A minibinder against an actinomycete M23 metallopeptidase

A loop tryptophan, flanked by a proline and a glutamine, is the most distinctive residue of this site on an M23 family metallopeptidase from Actinomycetota. Nearby, strands and loops present valines, a phenylalanine and several arginines to a 94-residue helical binder. All structures and binding effects here are computed, and none is measured.

Target sequence: MAVRTIVTTVVCGTAVALTAPPAAPPGGPYVSPLARVDVVAEFDPPARPWQPGHRGVDLAANPGDVVRAPAEGVVTFAGRVVDRGVVTIDHGDIRTTYEPVDPAVTTGDTLTAGATIGRIGEGAHCSQRCLHWGALLDSDYIDPLALLVRYAPVLKPPFEP

Starting binder: QDIDYYFEAVPNPKSLKEILDSFEKELEKSKFPNELKFLFEKFKKIFYKNKGDPEELLEKLYKIMKKFQKKAGPNGDLFDFIYDIVLEYFYKED

Computed backbone of the complex, before any changes:
């Protein structure tokens, strides 16, 4: 499955034929935190919320790869936890998490989409070979890949009899 | 072959303490450190004293975490993340 970055261009000043695309997920549009989306472990939420499961996706990555904010937001946590660096971002209704990431940002920083948040660092989750990317909607884990929605402009109104 | 492996699957309380202390250090910059410190000390106390079924322990920790999560405000998302790290240590093979 290939996920592409979708850039919505807003043309100032005019044509009805350049209408807004279908609704984006809250806090979007979102872009991938990595240059490529190569899923090595899928979202697999647990049957009961306290049980083991996979509460995000793992995307293939190499040590030192740049990790970017998928959307504008505010850094709510950036620091090391025991053996790994962690960044969390509040985008509004959506909140996202990233590990293992050596942070290039600080708690409280305001981010634009695509801003560098850090680089893939050391950590136990995937031995530096992936980015674990998590997303929460209203305190429920969701598949972060669902945030990467394609848009298409609507050029003309449909027919009417 | 040994029932003791079930007991060993439960993280060492010192390891949980280290994880929570690391988060507390980063969160001391927030406006709600006392509430988080109280929650973290309650987590450590429950975890250290529980020698029984790991699933029952995890359920207790999760439910207490969610009860306090509403009080955490903007930092509530970190509670879910702390819990994920705790799970990772519970089920880490090597």
């Amino acid at each position: 499955m290939a996920v592409r970055t979708i850039v919505t261009t807003v043309v100032c000043g005019t044509a009805v034929a350049l209408t807004a695309p279908p609704a984006a997920p809250p806090g979007g549009p979102y872009v991938s935190p990595l240059a490529r989306v190569d899923v090595v472990a899928e979202f697999d939420p647990p049957a009961r919320p306290w049980q083991p499961g996979h509460r995000g996706v793992d995307l293939a990555a190499n040590p030192g790869d740049v990790v970017r904010a998928p959307a504008e937001g505010v850094v709510t946590f950036a620091g090391r936890v025991v053996d790994r660096g962690v960044v969390t971002i509040d985008h509004g209704d959506i909140r996202t998490t990233y590990e293992p990431v050596d942070p290039a940002v600080t708690t409280g920083d305001t981010l634009t989409a695509g801003a560098t948040i850090g680089r893939i660092g050391e950590g136990a989750h995937c031995s530096q070979r992936c980015l674990h990317w998590g997303a929460l909607l209203d305190s429920d884990y969701i598949d972060p890949l669902a945030l990467l929605v394609r848009y298409a402009p609507v050029l003309k109104p449909p027919f009417e009899p | 072959q040994d029932i003791d492996y079930y007991f060993e699957a439960v993280p060492n309380p010192k390891s949980l303490k280290e994880i929570l202390d690391s988060f507390e250090k980063e969160l001391e910059k927030s406006k709600f450190p006392n509430e988080l410190k109280f929650l973290f000390e309650k987590f450590k106390k429950i975890f250290y004293k529980n020698k029984g079924d790991p699933e029952e322990l995890l359920e207790k920790l999760y439910k207490i975490m969610k009860k306090f999560q509403k009080k955490a405000g903007p930092n509530g998302d970190l509670f879910d993340f702390i819990y994920d790290i705790v799970l990772e240590y519970f089920y880490k093979e090597d």

Each mutant is built on, and compared with, the best design so far, called the parent. Swaps always refer to the binder.

(1) Given Y83E+D84L, the mutant is expected to fall far short of the parent in binding. In the parent's helix 5, Tyr83 lies against the target's Trp50 and hydrogen-bonds to its backbone, while Asp84 forms a salt bridge with the target's Arg55. The mutant cannot be placed reliably, but losing an aromatic surface and a charge pair together is a plausible cause.

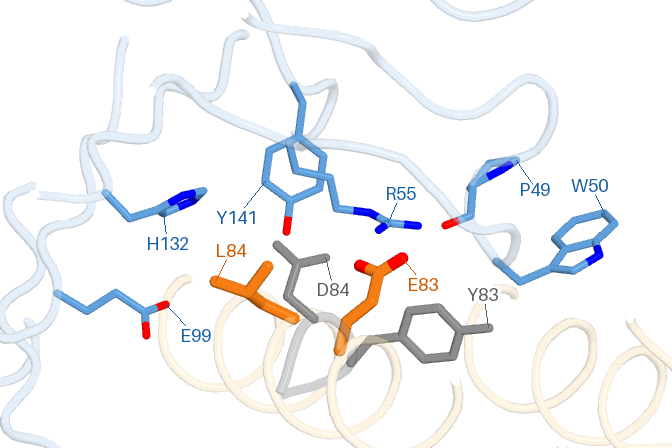
Y83E+D84L near target Trp50 and Arg55, with old side chains in gray, new ones in orange and target residues in blue. These views use one predicted model apiece and draw its polar contacts as dashes; the discussion ignores those that don't recur across predictions.

(2) Binding-wise, D80W+D84W is predicted to be impaired. The binder's Asp80 rests on target Tyr141 and makes a backbone hydrogen bond with it. No dependable pose emerges for the mutant. The indoles may be too bulky, and neither can replace the charge that Asp84 offers target Arg55.

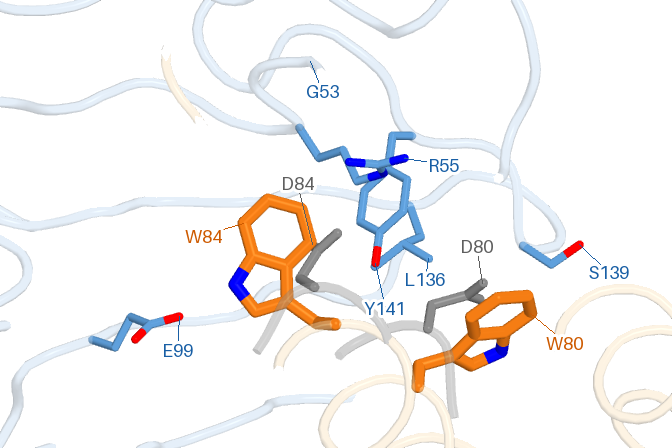
D80W+D84W near target Arg55 and Tyr141.

(3) E59D+K92R is of interest because it weakens predicted binding. Glu59, in helix 4, leans on the target's Trp50, and the binder's loop residue Lys92 only grazes target Ala124. Both swaps conserve charge. The shorter aspartate may offer the indole less surface, although the mutant's placement is too uncertain to tell.

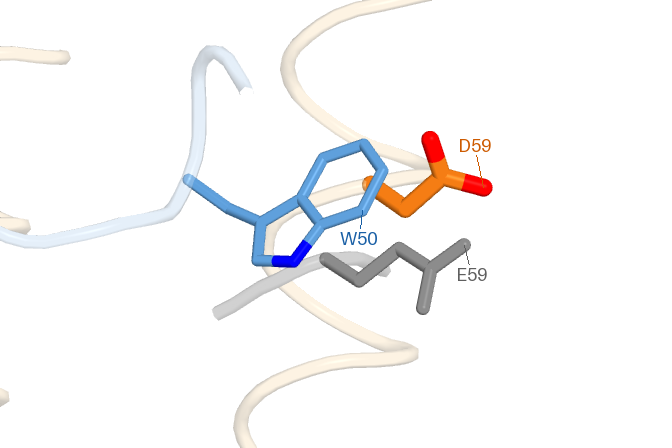
E59D beside target Trp50.

(4) With L58H+F81H, the mutant is expected to bind less well than the parent. His58 in helix 4 meets target Trp50 more fully than leucine does. In helix 5, Phe81 covers the target's Val86, Thr97 and Glu99, whereas His81 keeps Val86 and hydrogen-bonds to Glu99. The binder shifts, and its Tyr83 loses the bond to Trp50. The new polar contact may not repay the lost nonpolar coverage.

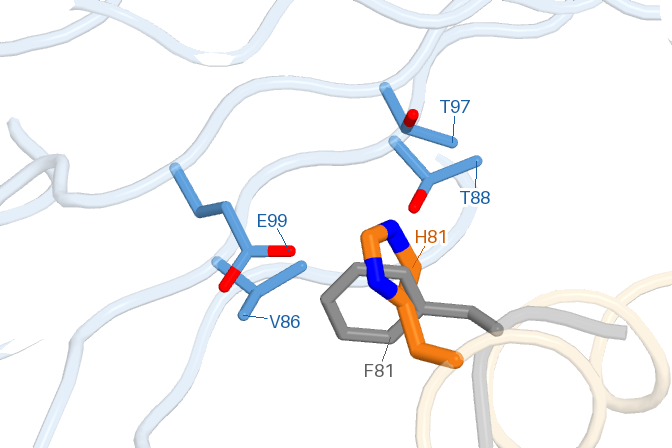
F81H among target Val86, Thr88, Thr97 and Glu99.

(5) For E26I+K66L, computed binding is greatly impaired. Glu26 in helix 2 sits against the target's Phe77, and Lys66 in helix 4 just reaches target Ser139. The mutant has no trustworthy pose, and these modest parent contacts do not explain so large a loss.

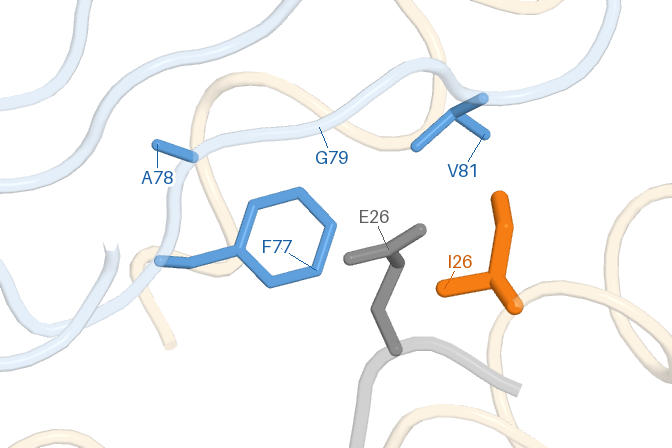
E26I near target Phe77 and Gly79, with the mutant laid onto the parent's pose.

(6) E59W+E88Y merits attention because it sharply reduces predicted binding. In helix 5, Glu88 pairs with target Arg84 and hydrogen-bonds to target His125, though it lies near the like-charged target Glu99. Tyrosine can form no salt bridge there, and tryptophan at binder position 59 may crowd target Trp50. With the mutant's pose unresolved, both explanations are tentative.

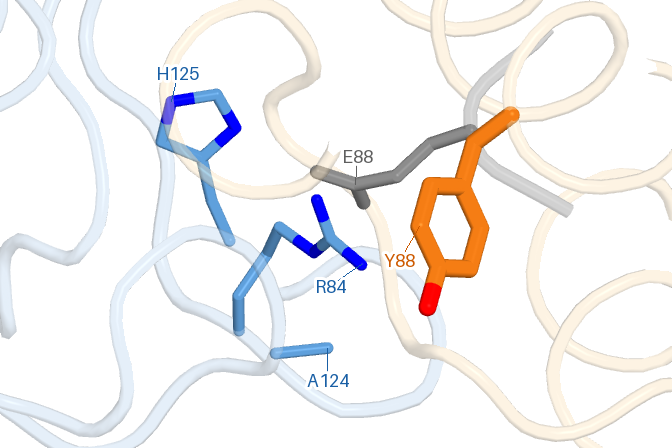
E88Y near target Arg84, Ala124 and His125, with the mutant laid onto the parent's pose.

(7) Given Y83F+Y91R, binding is expected to drop below the parent's. Phe83 lacks the hydroxyl that bonds to the backbone of target Trp50, and Arg91 replaces a helix 5 ring that rests on target Pro52. Aromatic rings pair well with proline, so either swap could be responsible. The model settles on no clear pose.

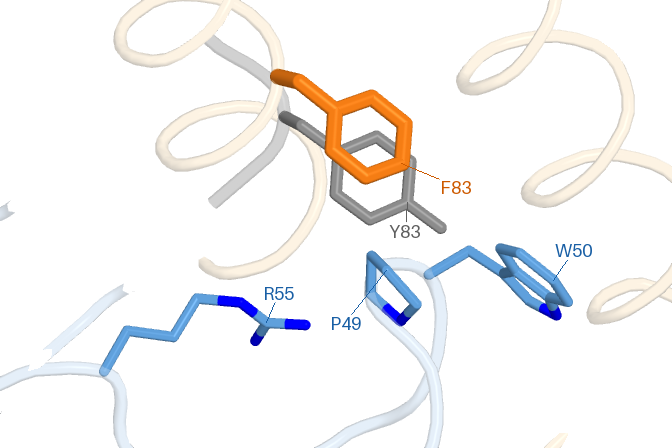
Y83F near target Pro49, Trp50 and Arg55.

(8) Predicted binding of F23A+E59D is weaker. Alanine removes the helix 2 ring that covers target Val81, and the binder's position again becomes uncertain. E59D also appears in mutant 3, which casts suspicion on it without isolating its effect.

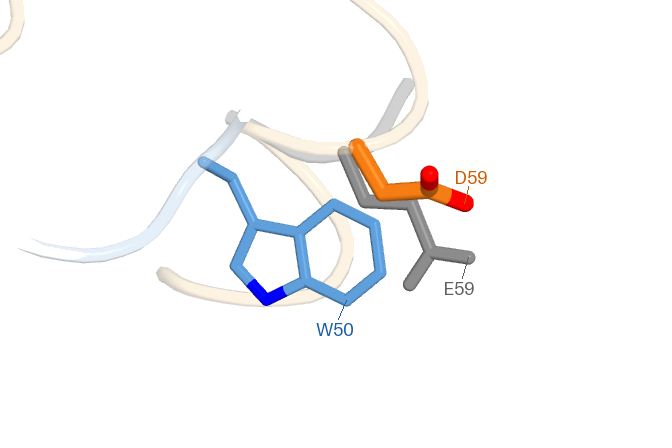
E59D next to target Trp50.

(9) E55Q+L58Q is notable because it lowers computed binding. Glu55 in helix 4 hydrogen-bonds to the target's Trp50 and Gln51, while the binder's Leu58 only brushes Trp50. The mutant lacks a reliable pose. An amide may accept those bonds less well than a carboxylate, or position 58 may need a nonpolar side chain.

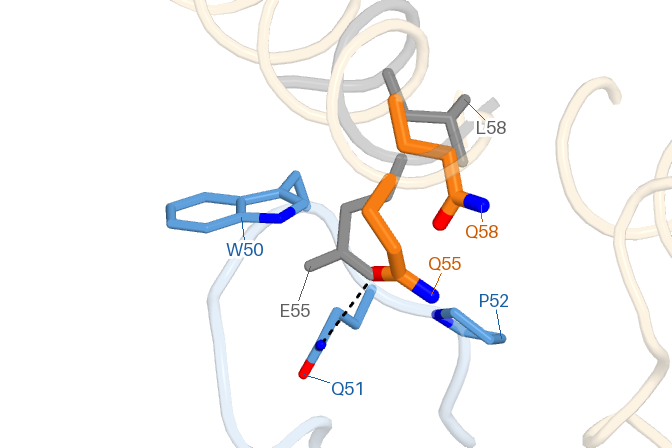
E55Q+L58Q near target Trp50, Gln51 and Pro52.

(10) With L78V+Y91F, the mutant is expected to roughly equal the parent, which is retained. In helix 5, Val78 still meets target Phe77 and Phe91 still meets target Pro52. Both contacts survive the trimming, suggesting that nonpolar surface is sufficient at these positions.

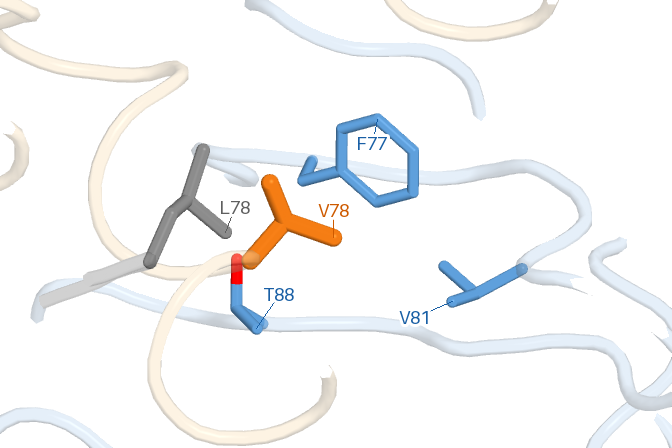
L78V near target Phe77, Val81 and Thr88.

(11) Binding-wise, D84E+E88V is modelled as impaired, and its pose is doubtful. The binder's Glu84 keeps the charge that suits target Arg55 but carries it on a longer arm. Val88 can neither pair with target Arg84 nor hydrogen-bond to His125 through its side chain. Altered geometry, lost polarity or both may be responsible.

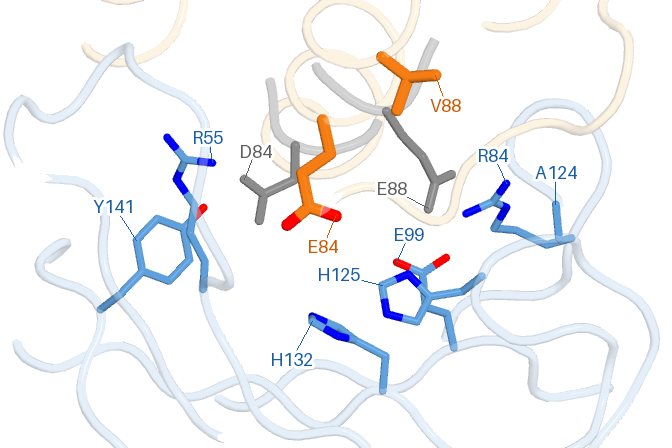
D84E+E88V near target Arg55, Arg84, Glu99 and His125.

(12) S22V+Y62V deserves a look because it greatly weakens predicted binding. Ser22 in helix 2 hydrogen-bonds to the backbone of target Arg80, and Tyr62 in helix 4 spans target Pro49 and Trp50. No firm pose is found, but valine offers neither the hydroxyl of the first nor the broad ring of the second.

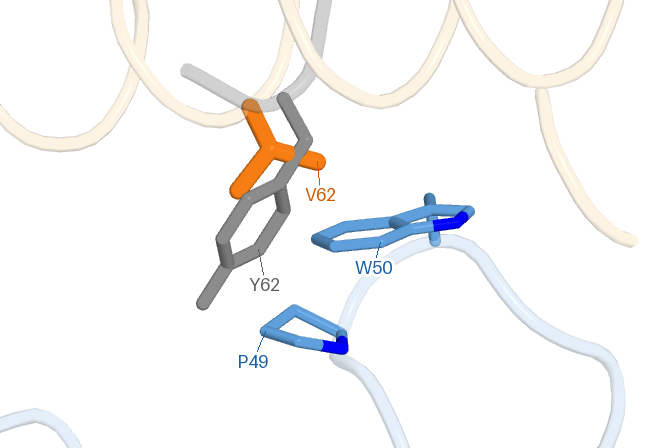
Y62V beside target Pro49 and Trp50.

(13) Given D77G+E88R, the mutant is expected to surpass the parent, and it becomes the new one. In helix 5, Gly77 gives up a salt bridge to target Arg95. Arg88 keeps the hydrogen bond to target His125 and now pairs with target Glu99, at the price of lying near target Arg84. The binder's Leu87 and Tyr91 engage target Trp50, while Tyr83 loses its hydrogen bond there. Turning repulsion from Glu99 into attraction may drive the gain, though neither swap is tested alone.

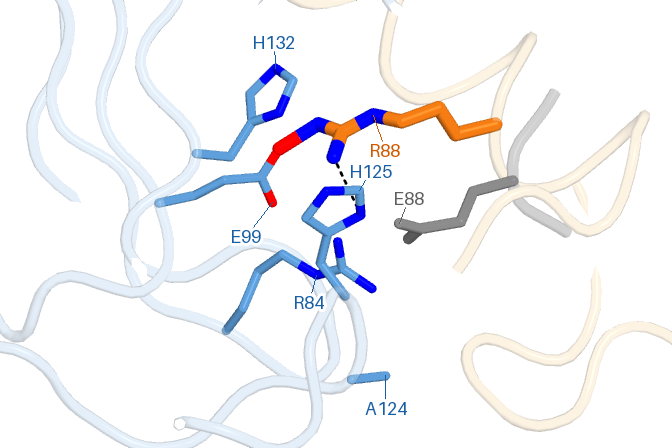
E88R among target Arg84, Glu99 and His125.

(14) For L87N+D94N, predicted binding is greatly improved, and both swaps are carried forward. Leu87 in helix 5 simply rests on target Trp50, whereas Asn87 hydrogen-bonds to that residue's backbone and to target Arg55. At the binder's C-terminus, Asn94 trades aspartate's salt bridge with target Arg84 for backbone hydrogen bonds to Arg84 and His125, and stays against Ala124. The amide at 87 appears well matched to its polar surroundings, but the credit belongs to the pair.

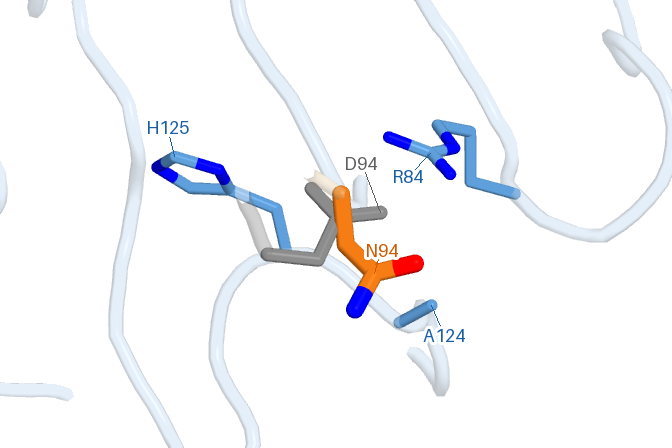
D94N near target Arg84, Ala124 and His125.

(15) L58M+G76A is of interest because it improves computed binding, and it becomes the parent. Met58, like leucine, makes only glancing contact with target Trp50. Ala76 in helix 5 rests on target Arg95, where glycine has no steady contact. The binder's Gly73 gains a backbone hydrogen bond to Arg95, and its Tyr89 bonds to target Asp83 and Arg84. Alanine may both add surface and steady the helix.

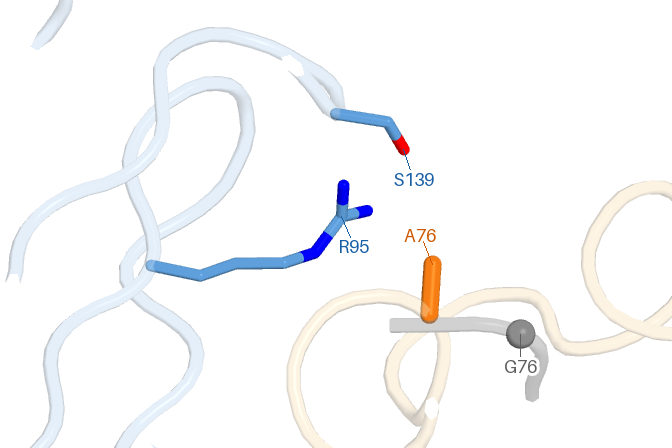
G76A near target Arg95 and Ser139.

(16) With S22I+Q69Y, the mutant is expected to fall short of the parent. The binder's Ser22, by now bonded to the backbone of target Val82, becomes an isoleucine lying on target Phe77 and Val81, and binder Phe23 loses its hold on both. In helix 4, Tyr69 exchanges glutamine's hydrogen bond to target Ser139 for packing against Ser139 and Arg95. The added bulk seems to displace useful contacts.

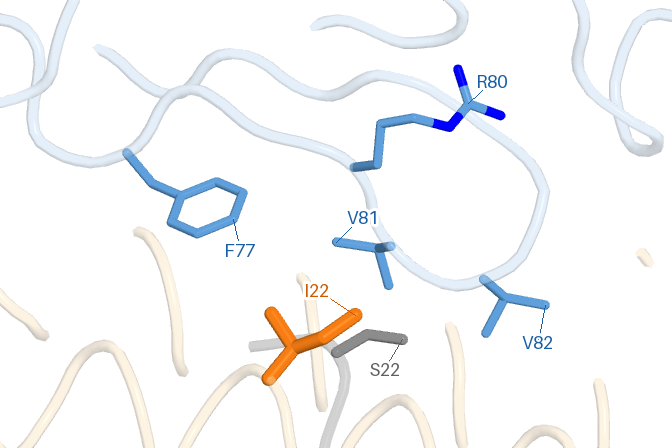
S22I near target Phe77, Arg80, Val81 and Val82.

(17) Predicted binding of E26Q+Q69Y is impaired. The binder's Glu26 lies on target Phe77 and Gly79, but Gln26 only skims target Arg80. Tyr69 hydrogen-bonds to target Arg95 and the Asp138 backbone. Binder residues Phe23 and Leu27 leave target Phe77 as binder Phe32 reaches it, so poorer seating of helix 2 may outweigh the new bonds.

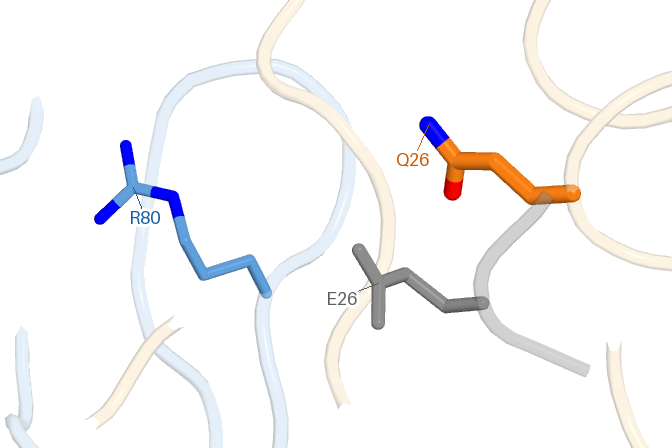
E26Q near target Arg80, with the parent laid onto the mutant's pose.

(18) Y5F+I19N draws attention because it reduces predicted binding. Position 5, in helix 1, has no lasting target contact with either ring. Asn19 in helix 2 still touches target Val82, but an amide is a poorer partner for valine than isoleucine is. The binder's Ser22 loses its contacts with target Val81 and Val82, and Phe23 leaves target Phe77, again suggesting that helix 2 is unsettled.

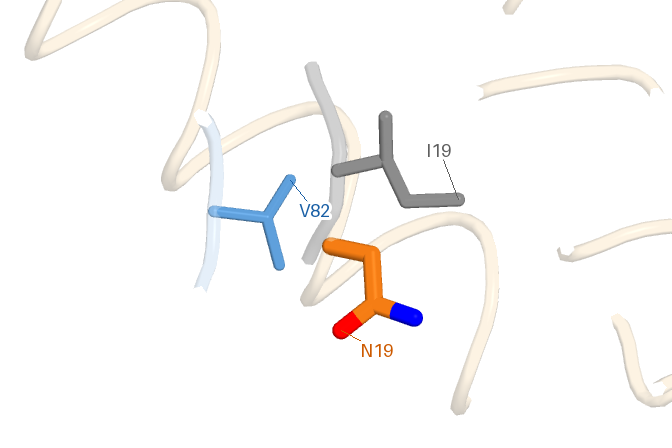
Y5F+I19N, showing position 19 beside target Val82, with the parent laid onto the mutant's pose.

The best design overall is mutant 15, which carries L58M+G76A+D77G+L87N+E88R+D94N. It has a confidently modelled interface and is predicted to bind far better than the starting binder.

Final binder: QDIDYYFEAVPNPKSLKEILDSFEKELEKSKFPNELKFLFEKFKKIFYKNKGDPEELMEKLYKIMKKFQKKAGPNAGLFDFIYDIVNRYFYKEN

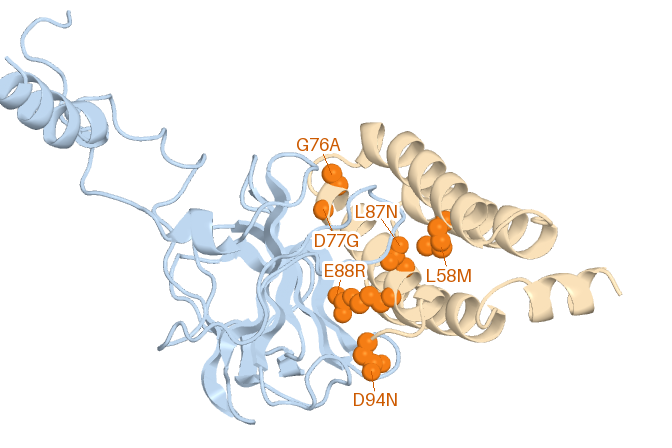
The final complex, with the target in pale blue, the binder in pale orange and side chains that differ from the start as orange spheres.

Because every mutant combines swaps, preferences at single positions are inferences. Around the target's Trp50 loop, the predictions favor binder rings at 62, 83 and 91, glutamates at 55 and 59, and a nonpolar residue at 58. The target's Phe77, Val81, Val82 and Val86 appear to want nonpolar cover, supplied by the binder's Ile19, Phe23, Leu27, Leu78 and Phe81, with Ser22 and Glu26 helping to seat helix 2.

On the polar part of the site, the predictions favor binder Asp84 and Asn87 against target Arg55, Arg88 against target Glu99, and Asn94 beside target Arg84 and His125. Small residues at binder positions 76 and 77 suit the approach to target Arg95. They disfavor replacing binder Asp84, uncharged residues at 88, polar residues at 19, 58 or 81, branched nonpolar residues at 22, and large rings at 59, 69 or 80.